# Mutating a nanobody against an anti-sigma regulatory factor

The target was the anti-sigma regulatory factor (Ser/Thr protein kinase) from Nonomuraea.

Target sequence: MKTLRFRLPDLPQVRQFVEEGARGAGMPEEAIADFVIAVNEVATNAVTHGTTDGQVRLWPDGDEIVVEVHDNGIWKPGPMPGSVGGMGLWVARMLALDLSLRVGDHGSTVVMRFQGKG

Starting nanobody, numbered sequentially along the chain: QVQLQESGGGLVQAGGSLRLSCTTSGLKSKARAASWFRQAPGEEREFVGAILVSRGIMDYADSVKGRFTISRDNAKNTFYLQMNSLKTEDTAVYYCAAFGRSERRNNNLKDYWGQGTQVTVSS

Co-folded model of the target and the binder:
């Protein structure tokens, strides 16, 4: 399990962090590009909506990769079918095997599961 | 500059078919995703369907499932919406949107929108 704390200027480091984690877990290269885009959209949201600090955690779980993004702010629901904009979050939903959001007094956490080996 | 241009709208009788086209230009890489929305007078814009390009995963609104199909032609940078078995409630301005980047050194992707094309289904 690997963890990275980040702020908005650190998003390139977040992308590298999760790219290396996905590659290490055996995700095919073509899948890695979309995976990084999905995580980047969630991470950007974490540090642009009422918070300056985020934390990303990444670990393998069998054939899957689990990614957890936590922030200290208030998360608003992302674009849903029928709303304008926000295709990046739609991409995250479509790529993830599962995506869950927990909002609490100490911030919000998005947990995503992705197919590792194809 | 990124531009999307819709075409193929028009007047069609109920039960008929139309194919809409959305041609993208100015993206620095192929669009990662594309989507279709529609808006009838006095209503909010409604999701119609979307495609995730790398996986070929498609999603459709329940109201159009089984009647509408999204496809693409990478060589022409064009996405299509094939609309079959059209109903009068499908009457709307149809918008395409694409998710991609306009700069090589910028890894931030954005949503880009066309100006819309009118589809009118008569009884």
């Amino acid at each position: 399990m690997k963890t990275l704390r980040f702020r908005l200027p650190d998003l390139p480091q977040v992308r590298q962090f999760v790219e290396e984690g996905a590659r290490g877990a055996g995700m095919p290269e073509e899948a890695i590009a979309d995976f990084v885009i999905a995580v980047n959209e969630v991470a950007t949201n974490a540090v642009t909506h009422g918070t300056t600090d985020g934390q990303v955690r990444l670990w393998p779980d069998g054939d899957e990769i689990v990614v957890e993004v936590h922030d200290n702010g208030i998360w608003k629901p992302g674009p849903m079918p029928g709303s304008v904009g926000g295709m990046g979050l739609w991409v995250a939903r479509m790529l993830a095997l599962d995506l869950s959001l927990r909002v609490g007094d100490h911030g919000s956490t998005v947990v995503m599961r992705f197919q590792g080996k194809g | 500059q990124v531009q999307l241009q819709e075409s193929g709208g028009g007047l069609v009788q109920a039960g008929g078919s139309l194919r809409l086209s959305c041609t993208t230009s100015g993206l620095k890489s192929k669009a990662r995703a594309a989507s279709w929305f529609r808006q009838a007078p006095g209503e909010e814009r409604e999701f119609v369907g979307a495609i995730l390009v790398s996986r070929g995963i498609m999603d459709y609104a329940d109201s159009v499932k089984g009647r509408f199909t999204i496809s693409r032609d990478n060589a022409k940078n064009t996405f299509y919406l094939q609309m079959n078995s059209l109903k009068t409630e499908d009457t709307a301005v149809y918008y395409c949107a694409a998710f991609g980047r306009s700069e090589r050194r910028n890894n931030n992707l954005k949503d880009y929108w066309g100006q819309g094309t009118q589809v009118t289904v008569s009884s």

Every structure and binding effect described here was computed rather than measured, and should be read as a prediction.

## The CDR loops and the target's helices

Step 1 changed the binder's alanine 50 to tyrosine, isoleucine 51 to phenylalanine and aspartate 111 to leucine. In CDR2, Ala50 had rested on target Trp90, which Ile51 only grazed. In CDR3, Asp111 had touched target Gly85 and Met87 and hydrogen-bonded to the Gly86 backbone. The modelled interface deteriorated sharply, and the starting design remained the incumbent. No reliable pose emerged, but crowding at Trp90 and loss of the hydrogen bond were plausible causes.

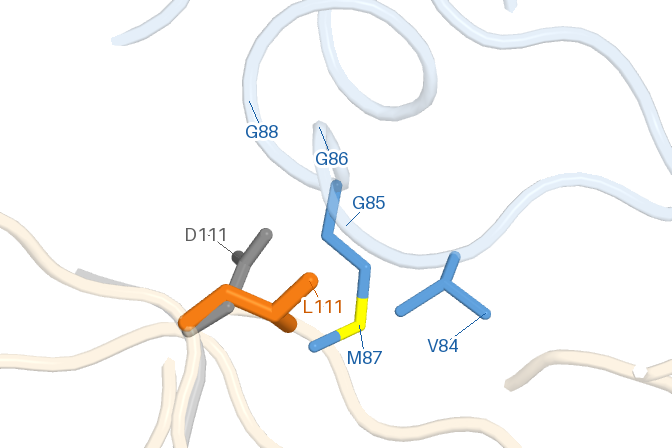
Aspartate 111 to leucine, laid onto the earlier pose beside target Val84 to Gly88, with the old side chain gray, the new orange and the target blue. Only one of the repeated predictions is pictured each time, with dashes for its possible hydrogen bonds; a bond that most other predictions lack is treated as absent in the text.

Step 2 converted arginine 55 to phenylalanine, phenylalanine 99 to threonine and asparagine 107 to tyrosine. Arg55 had touched target Leu95, and Asn107 target Arg15, while Phe99 had spanned target Ile37, Glu41, Met87, Gly88 and Val91. The modelled interaction was essentially unchanged, so the incumbent stayed. Phe55 still met Leu95, Thr99 kept only Met87, and Tyr107 added target Val36, Ile37 and Asn40. The tyrosine's wider reach may have offset the loss of the ring at 99.

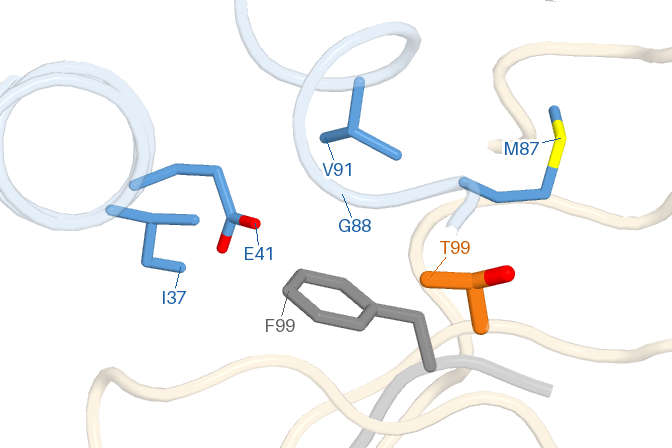
Phenylalanine 99 to threonine, with target Ile37, Glu41, Met87, Gly88 and Val91.

In step 3, serine 102 went to leucine and asparagine 106 to proline, at CDR3 positions without steady target contact. The pair was computed to be unfavorable and was dropped. The binder could not be placed with confidence; proline may have restricted the loop's shape.

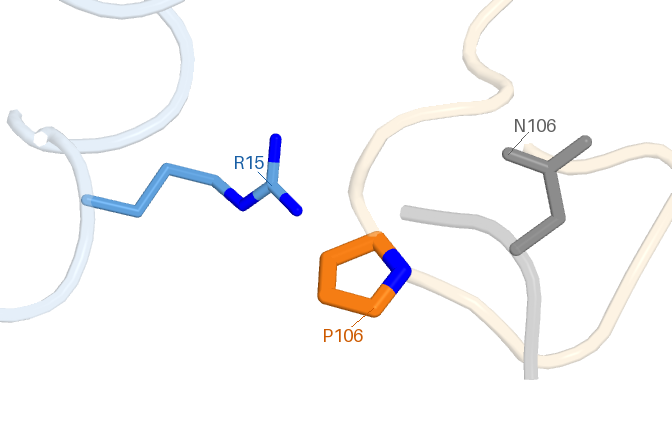
Asparagine 106 to proline, laid onto the earlier pose near target Arg15.

Step 4 combined arginine 32 to leucine, alanine 50 to tryptophan and alanine 97 to proline. The old residues had lain against target Ile37, Trp90 and Met87, respectively. The modelled interaction became much weaker, leaving the incumbent in place. The pose was uncertain, although a bulky ring at 50 or a proline disturbing the strand into CDR3 could each have contributed.

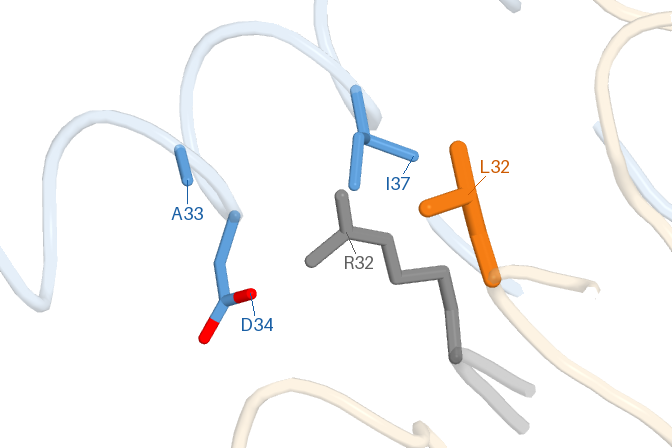
Arginine 32 to leucine, with target Ala33, Asp34 and Ile37.

Step 5 paired serine 29 to aspartate, in CDR1, with serine 102 to leucine. Neither serine had consistently touched the target. The modelled interface deteriorated, no dependable pose was found, and both were discarded. Contacts did not explain this, though Leu102 had now appeared in two unfavorable variants.

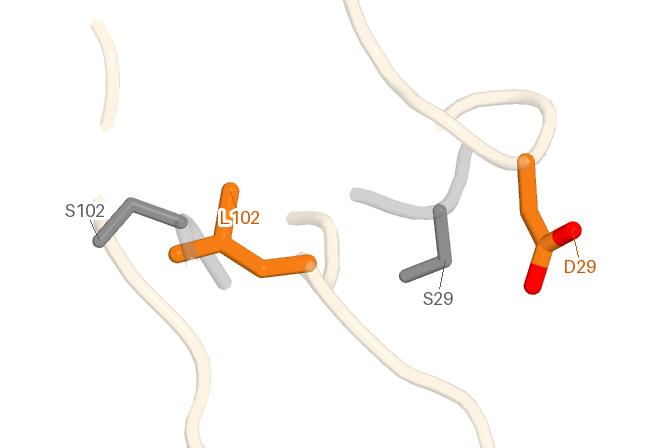
Serine 29 to aspartate and serine 102 to leucine, with no target residue close enough to draw.

## Around target Trp90 and the glycine-rich loop

Step 6 changed alanine 50 to glycine and asparagine 107 to glycine, removing side chains that had met target Trp90 and Arg15. A weaker modelled interaction followed, and the incumbent held. With no trustworthy pose, lost packing and added flexibility remained conjectures.

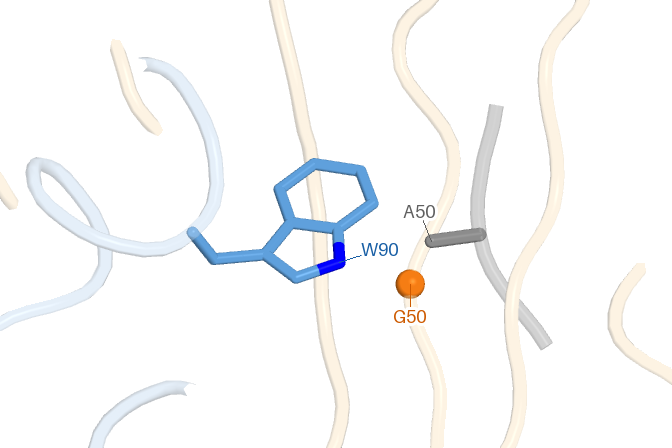
Alanine 50 to glycine, beside target Trp90.

Step 7 made two subtler mutations, alanine 50 to serine beside target Trp90 and aspartate 111 to glutamate at the hydrogen bond to target Gly86. They were computed to be unfavorable, gave no firm pose and were not kept. Larger, smaller and more polar residues at 50 had all accompanied losses, suggesting a snug nonpolar fit for alanine, though none was tested alone.

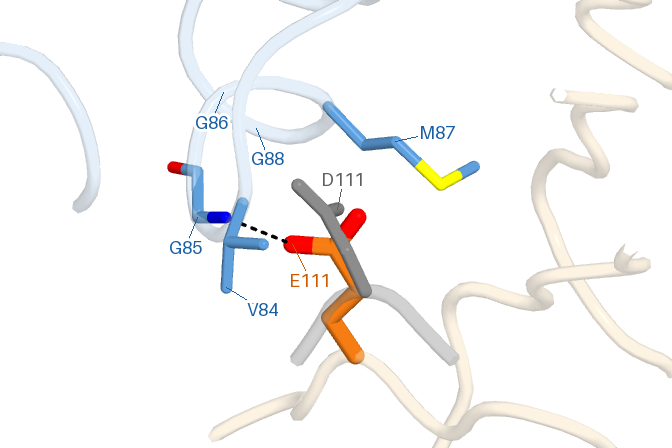
Aspartate 111 to glutamate, with target Val84 to Gly88.

Step 8 took isoleucine 51 to tryptophan and serine 54 to tyrosine. Ile51 had brushed target Trp90, and Ser54 had hydrogen-bonded to target Asp34. The modelled interaction weakened, so the starting design remained. Its variant had no well-defined pose; CDR2 may have accommodated the two rings poorly.

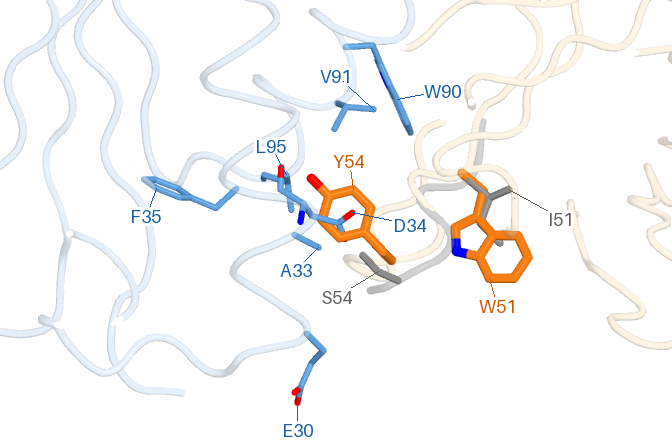
Serine 54 to tyrosine and isoleucine 51 to tryptophan, laid onto the earlier pose near target Asp34, Trp90 and Leu95.

## The helical face around target Ile37

Step 9 altered CDR3, with arginine 101 to leucine, asparagine 108 to isoleucine and leucine 109 to threonine. Arg101 had lacked a steady partner, Asn108 had skimmed target Arg15 and Asn40, and Leu109 had leaned on target Ile37. The modelled interface improved, and this variant became the incumbent. Leu101 grazed Ile37, Ile108 settled against Arg15 and Asn40, and Thr109 hydrogen-bonded to target Glu41. Binder Arg105 also reached target Pro12 and Arg15. A hydroxyl suits a carboxylate, and a nonpolar side chain suits arginine's aliphatic stem, so both may have helped.

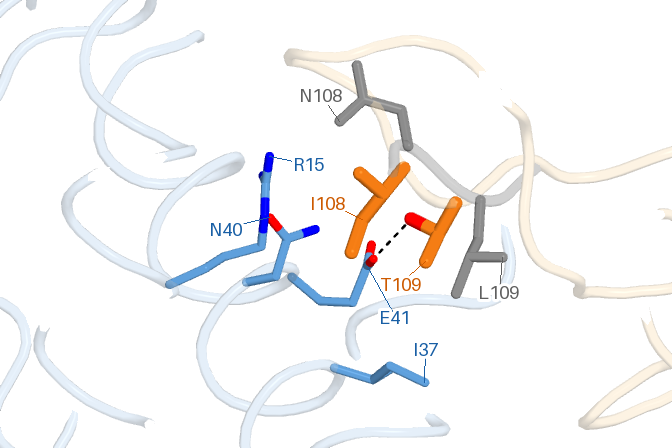
Leucine 109 to threonine and asparagine 108 to isoleucine, with target Arg15, Ile37, Asn40 and Glu41.

Step 10 introduced leucine 52 to isoleucine, aspartate 59 to glycine and phenylalanine 99 to tyrosine. Leu52 had covered target Trp90, Val91, Met94 and Leu95, Asp59 had lightly touched Trp90, and Phe99 had retained its broad footprint. The set was computed to be unfavorable and was rejected. In a shifted pose, Ile52 kept only Met94 and Leu95, Gly59 grazed Met94, and Tyr99 met only target Glu41 and Val91. Thinner hydrophobic packing was the likely cost.

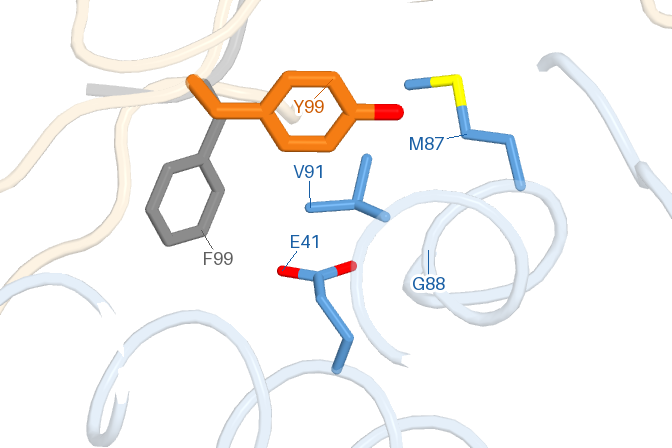
Phenylalanine 99 to tyrosine, with the old binder laid onto the new pose near target Glu41, Met87, Gly88 and Val91.

Step 11 joined lysine 28 to threonine, at a position without steady contact, with serine 54 to tyrosine at the hydrogen bond to target Asp34. The modelled interaction grew weaker, and the incumbent stood. Thr28 found no partner, while Tyr54 lay on target Glu30 and Ala31. That packing apparently did not replace the hydrogen bond, although step 2 had lost the same bond without net cost.

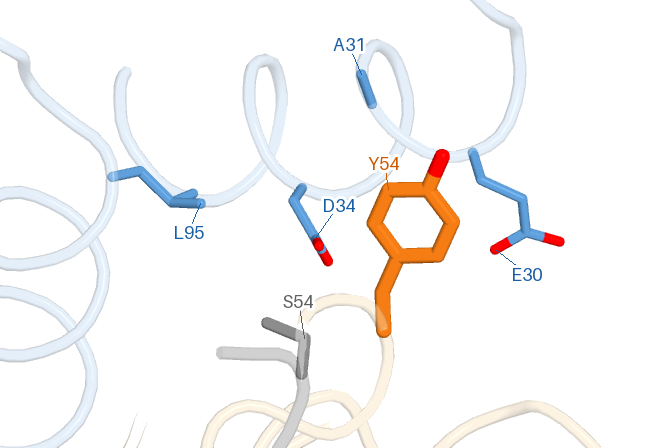
Serine 54 to tyrosine, with target Glu30, Ala31, Asp34 and Leu95.

## The surfaces at target Met87 and Arg15

Step 12 mutated alanine 33 to isoleucine and alanine 34 to valine. Both CDR1 alanines had skimmed target Met87, and Ala33 also Trp90 and Val91. The modelled interface deteriorated greatly, and neither was retained. Val34 made no steady contact. Ile33 pressed on Trp90 and Val91, but the pose moved and binder Leu52 lost both, suggesting that the larger residue displaced existing packing.

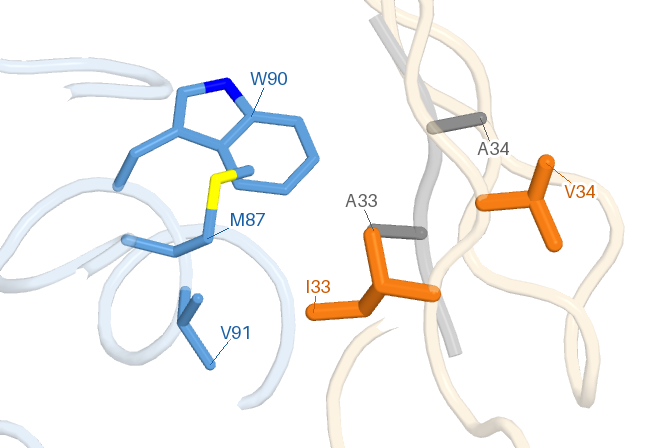
Alanine 33 to isoleucine and alanine 34 to valine, with target Met87, Trp90 and Val91.

In step 13, serine 35 went to lysine and aspartate 59 to threonine. Ser35 had sat against target Met87, and Asp59 at the edge of target Trp90. This was computed to be strongly unfavorable and was set aside. No credible pose resulted; a long, charged lysine probably fitted poorly beside the methionine.

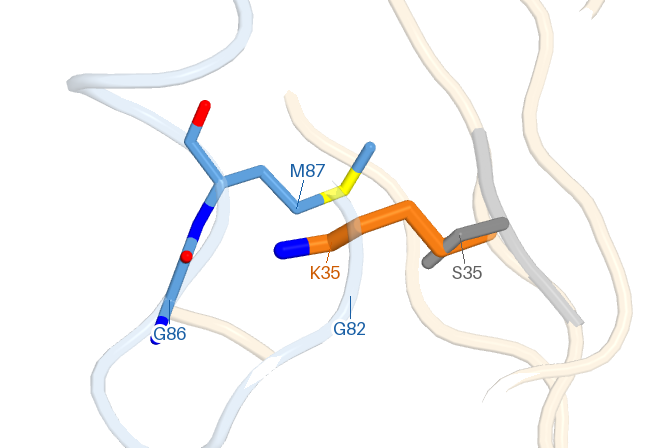
Serine 35 to lysine, laid onto the earlier pose near target Gly82, Gly86 and Met87.

Step 14 changed methionine 58 to threonine and isoleucine 108 to leucine. Met58 had no steady contact, whereas Ile108 had touched target Arg15 and Asn40. The modelled interaction got stronger, and both were carried forward. Thr58 remained without a partner, and binder Arg105 lost its contacts, but Leu108 added target Ile37. Leucine's more distant branch point may have provided that reach.

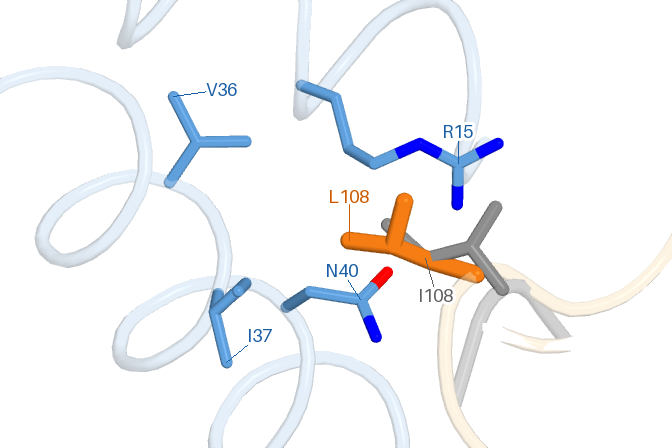
Isoleucine 108 to leucine, with target Arg15, Val36, Ile37 and Asn40.

Step 15 brought alanine 34 to threonine and isoleucine 51 to methionine, at residues that had grazed target Met87 and Trp90, respectively. The pair was computed to be favorable, giving a new incumbent. Thr34 had no steady contact and Met51 still only brushed Trp90. However, binder Ala33 now rested on Trp90 and framework Phe37 on Met87, so the benefit may have been indirect.

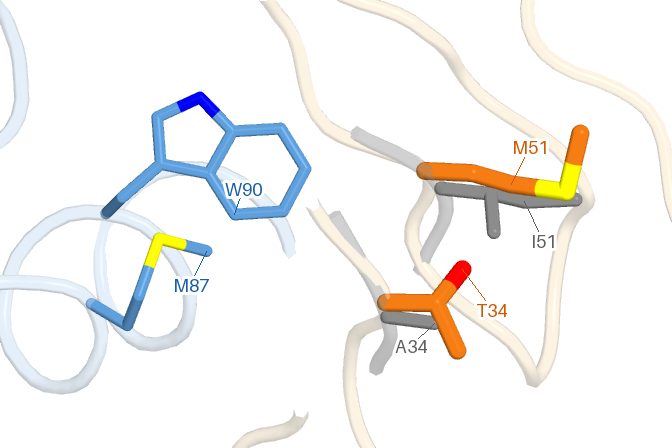
Isoleucine 51 to methionine and alanine 34 to threonine, with target Met87 and Trp90.

Step 16 combined arginine 105 to valine with aspartate 111 to tryptophan. Arg105 had been free of steady contact, and Asp111 by then only skimmed target Gly85, Gly86 and Met87. A far weaker modelled interaction left the incumbent unchanged. Val105 found no partner. Trp111 lay on target Met87 and Val91, while binder Phe99 lost Met87 and Ala33 lost target Trp90. The indole seemed to compete for occupied surface.

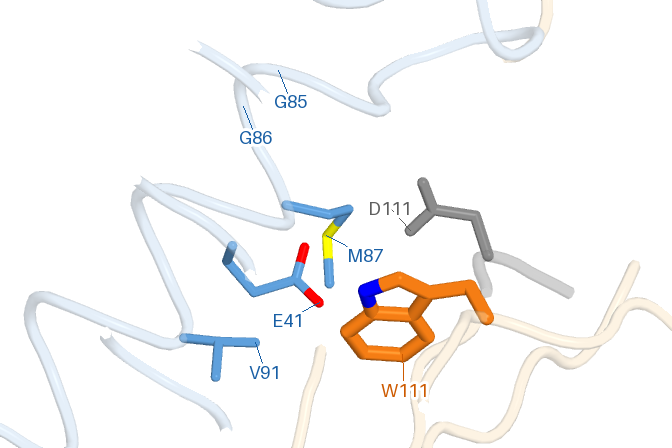
Aspartate 111 to tryptophan, with target Glu41, Gly85, Gly86, Met87 and Val91.

Step 17 made alanine 33 to isoleucine, arginine 105 to valine and leucine 108 to isoleucine. Ala33 had touched target Trp90, Arg105 nothing steadily, and Leu108 target Arg15, Ile37 and Asn40. The modelled interface deteriorated severely, and the mutations were dropped. Ile33 met target Met87, Trp90 and Val91, Val105 formed a backbone hydrogen bond with Arg15, and Ile108 kept only Ile37. The pose shifted, pulling binder Ser35 and Phe37 off Met87. As in step 12, bulk at 33 was a likely contributor.

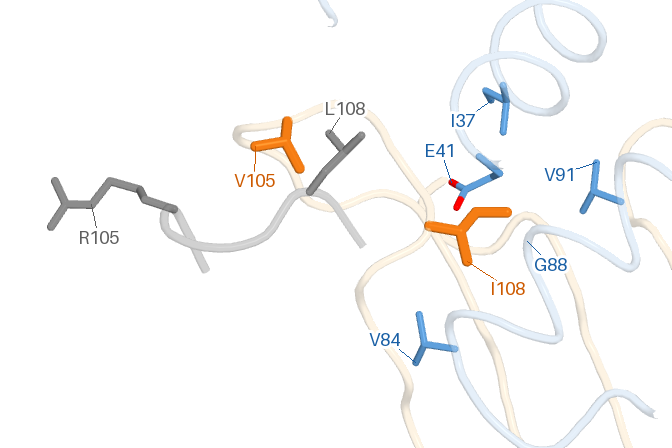
Leucine 108 to isoleucine and arginine 105 to valine, with the old binder laid onto the new pose near target Ile37, Glu41 and Val91.

## The interface as a whole

The best design came from step 15 and carried Thr34, Met51, Thr58, Leu101, Leu108 and Thr109. Its interface was confidently predicted, and its modelled interaction was far stronger than that of the starting design.

Best sequence: QVQLQESGGGLVQAGGSLRLSCTTSGLKSKARATSWFRQAPGEEREFVGAMLVSRGITDYADSVKGRFTISRDNAKNTFYLQMNSLKTEDTAVYYCAAFGLSERRNNLTKDYWGQGTQVTVSS

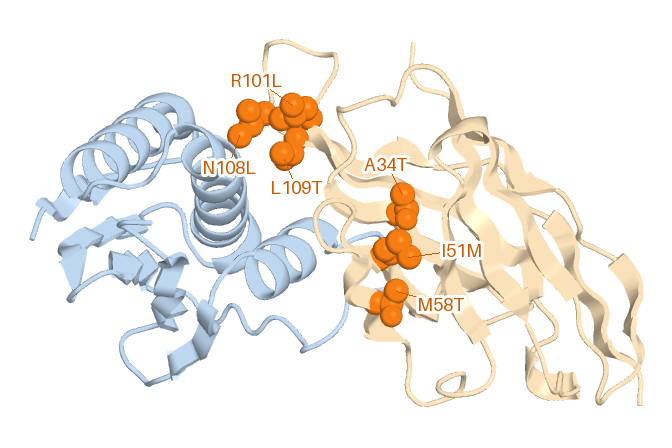
The final complex, with the target pale blue, the binder pale orange and side chains that differ from the start as orange spheres.

The predictions favored close packing on target Met87, Trp90, Val91, Met94 and Leu95, supplied by small binder residues at 33, 35 and 50, together with Leu52 and Phe99. On the other helical face, they favored leucines at 101 and 108 against target Ile37, and a hydroxyl at 109 for target Glu41. Binder Arg32 formed a salt bridge with target Asp34, and Asp59 hydrogen-bonded to target Trp90. Framework Phe37, Glu44, Arg45 and Phe47 held the target loop at Met80, Pro81 and Ser83.

The predictions disfavored variants with added bulk at 33, 35, 50 or 54, aromatic rings at 51, or replacements for Asp111. Because mutations always came in groups, each single-position preference remained an inference. Overall, they favored extending CDR3's contacts around target Ile37 while leaving the tight fit at Met87 and Trp90 undisturbed.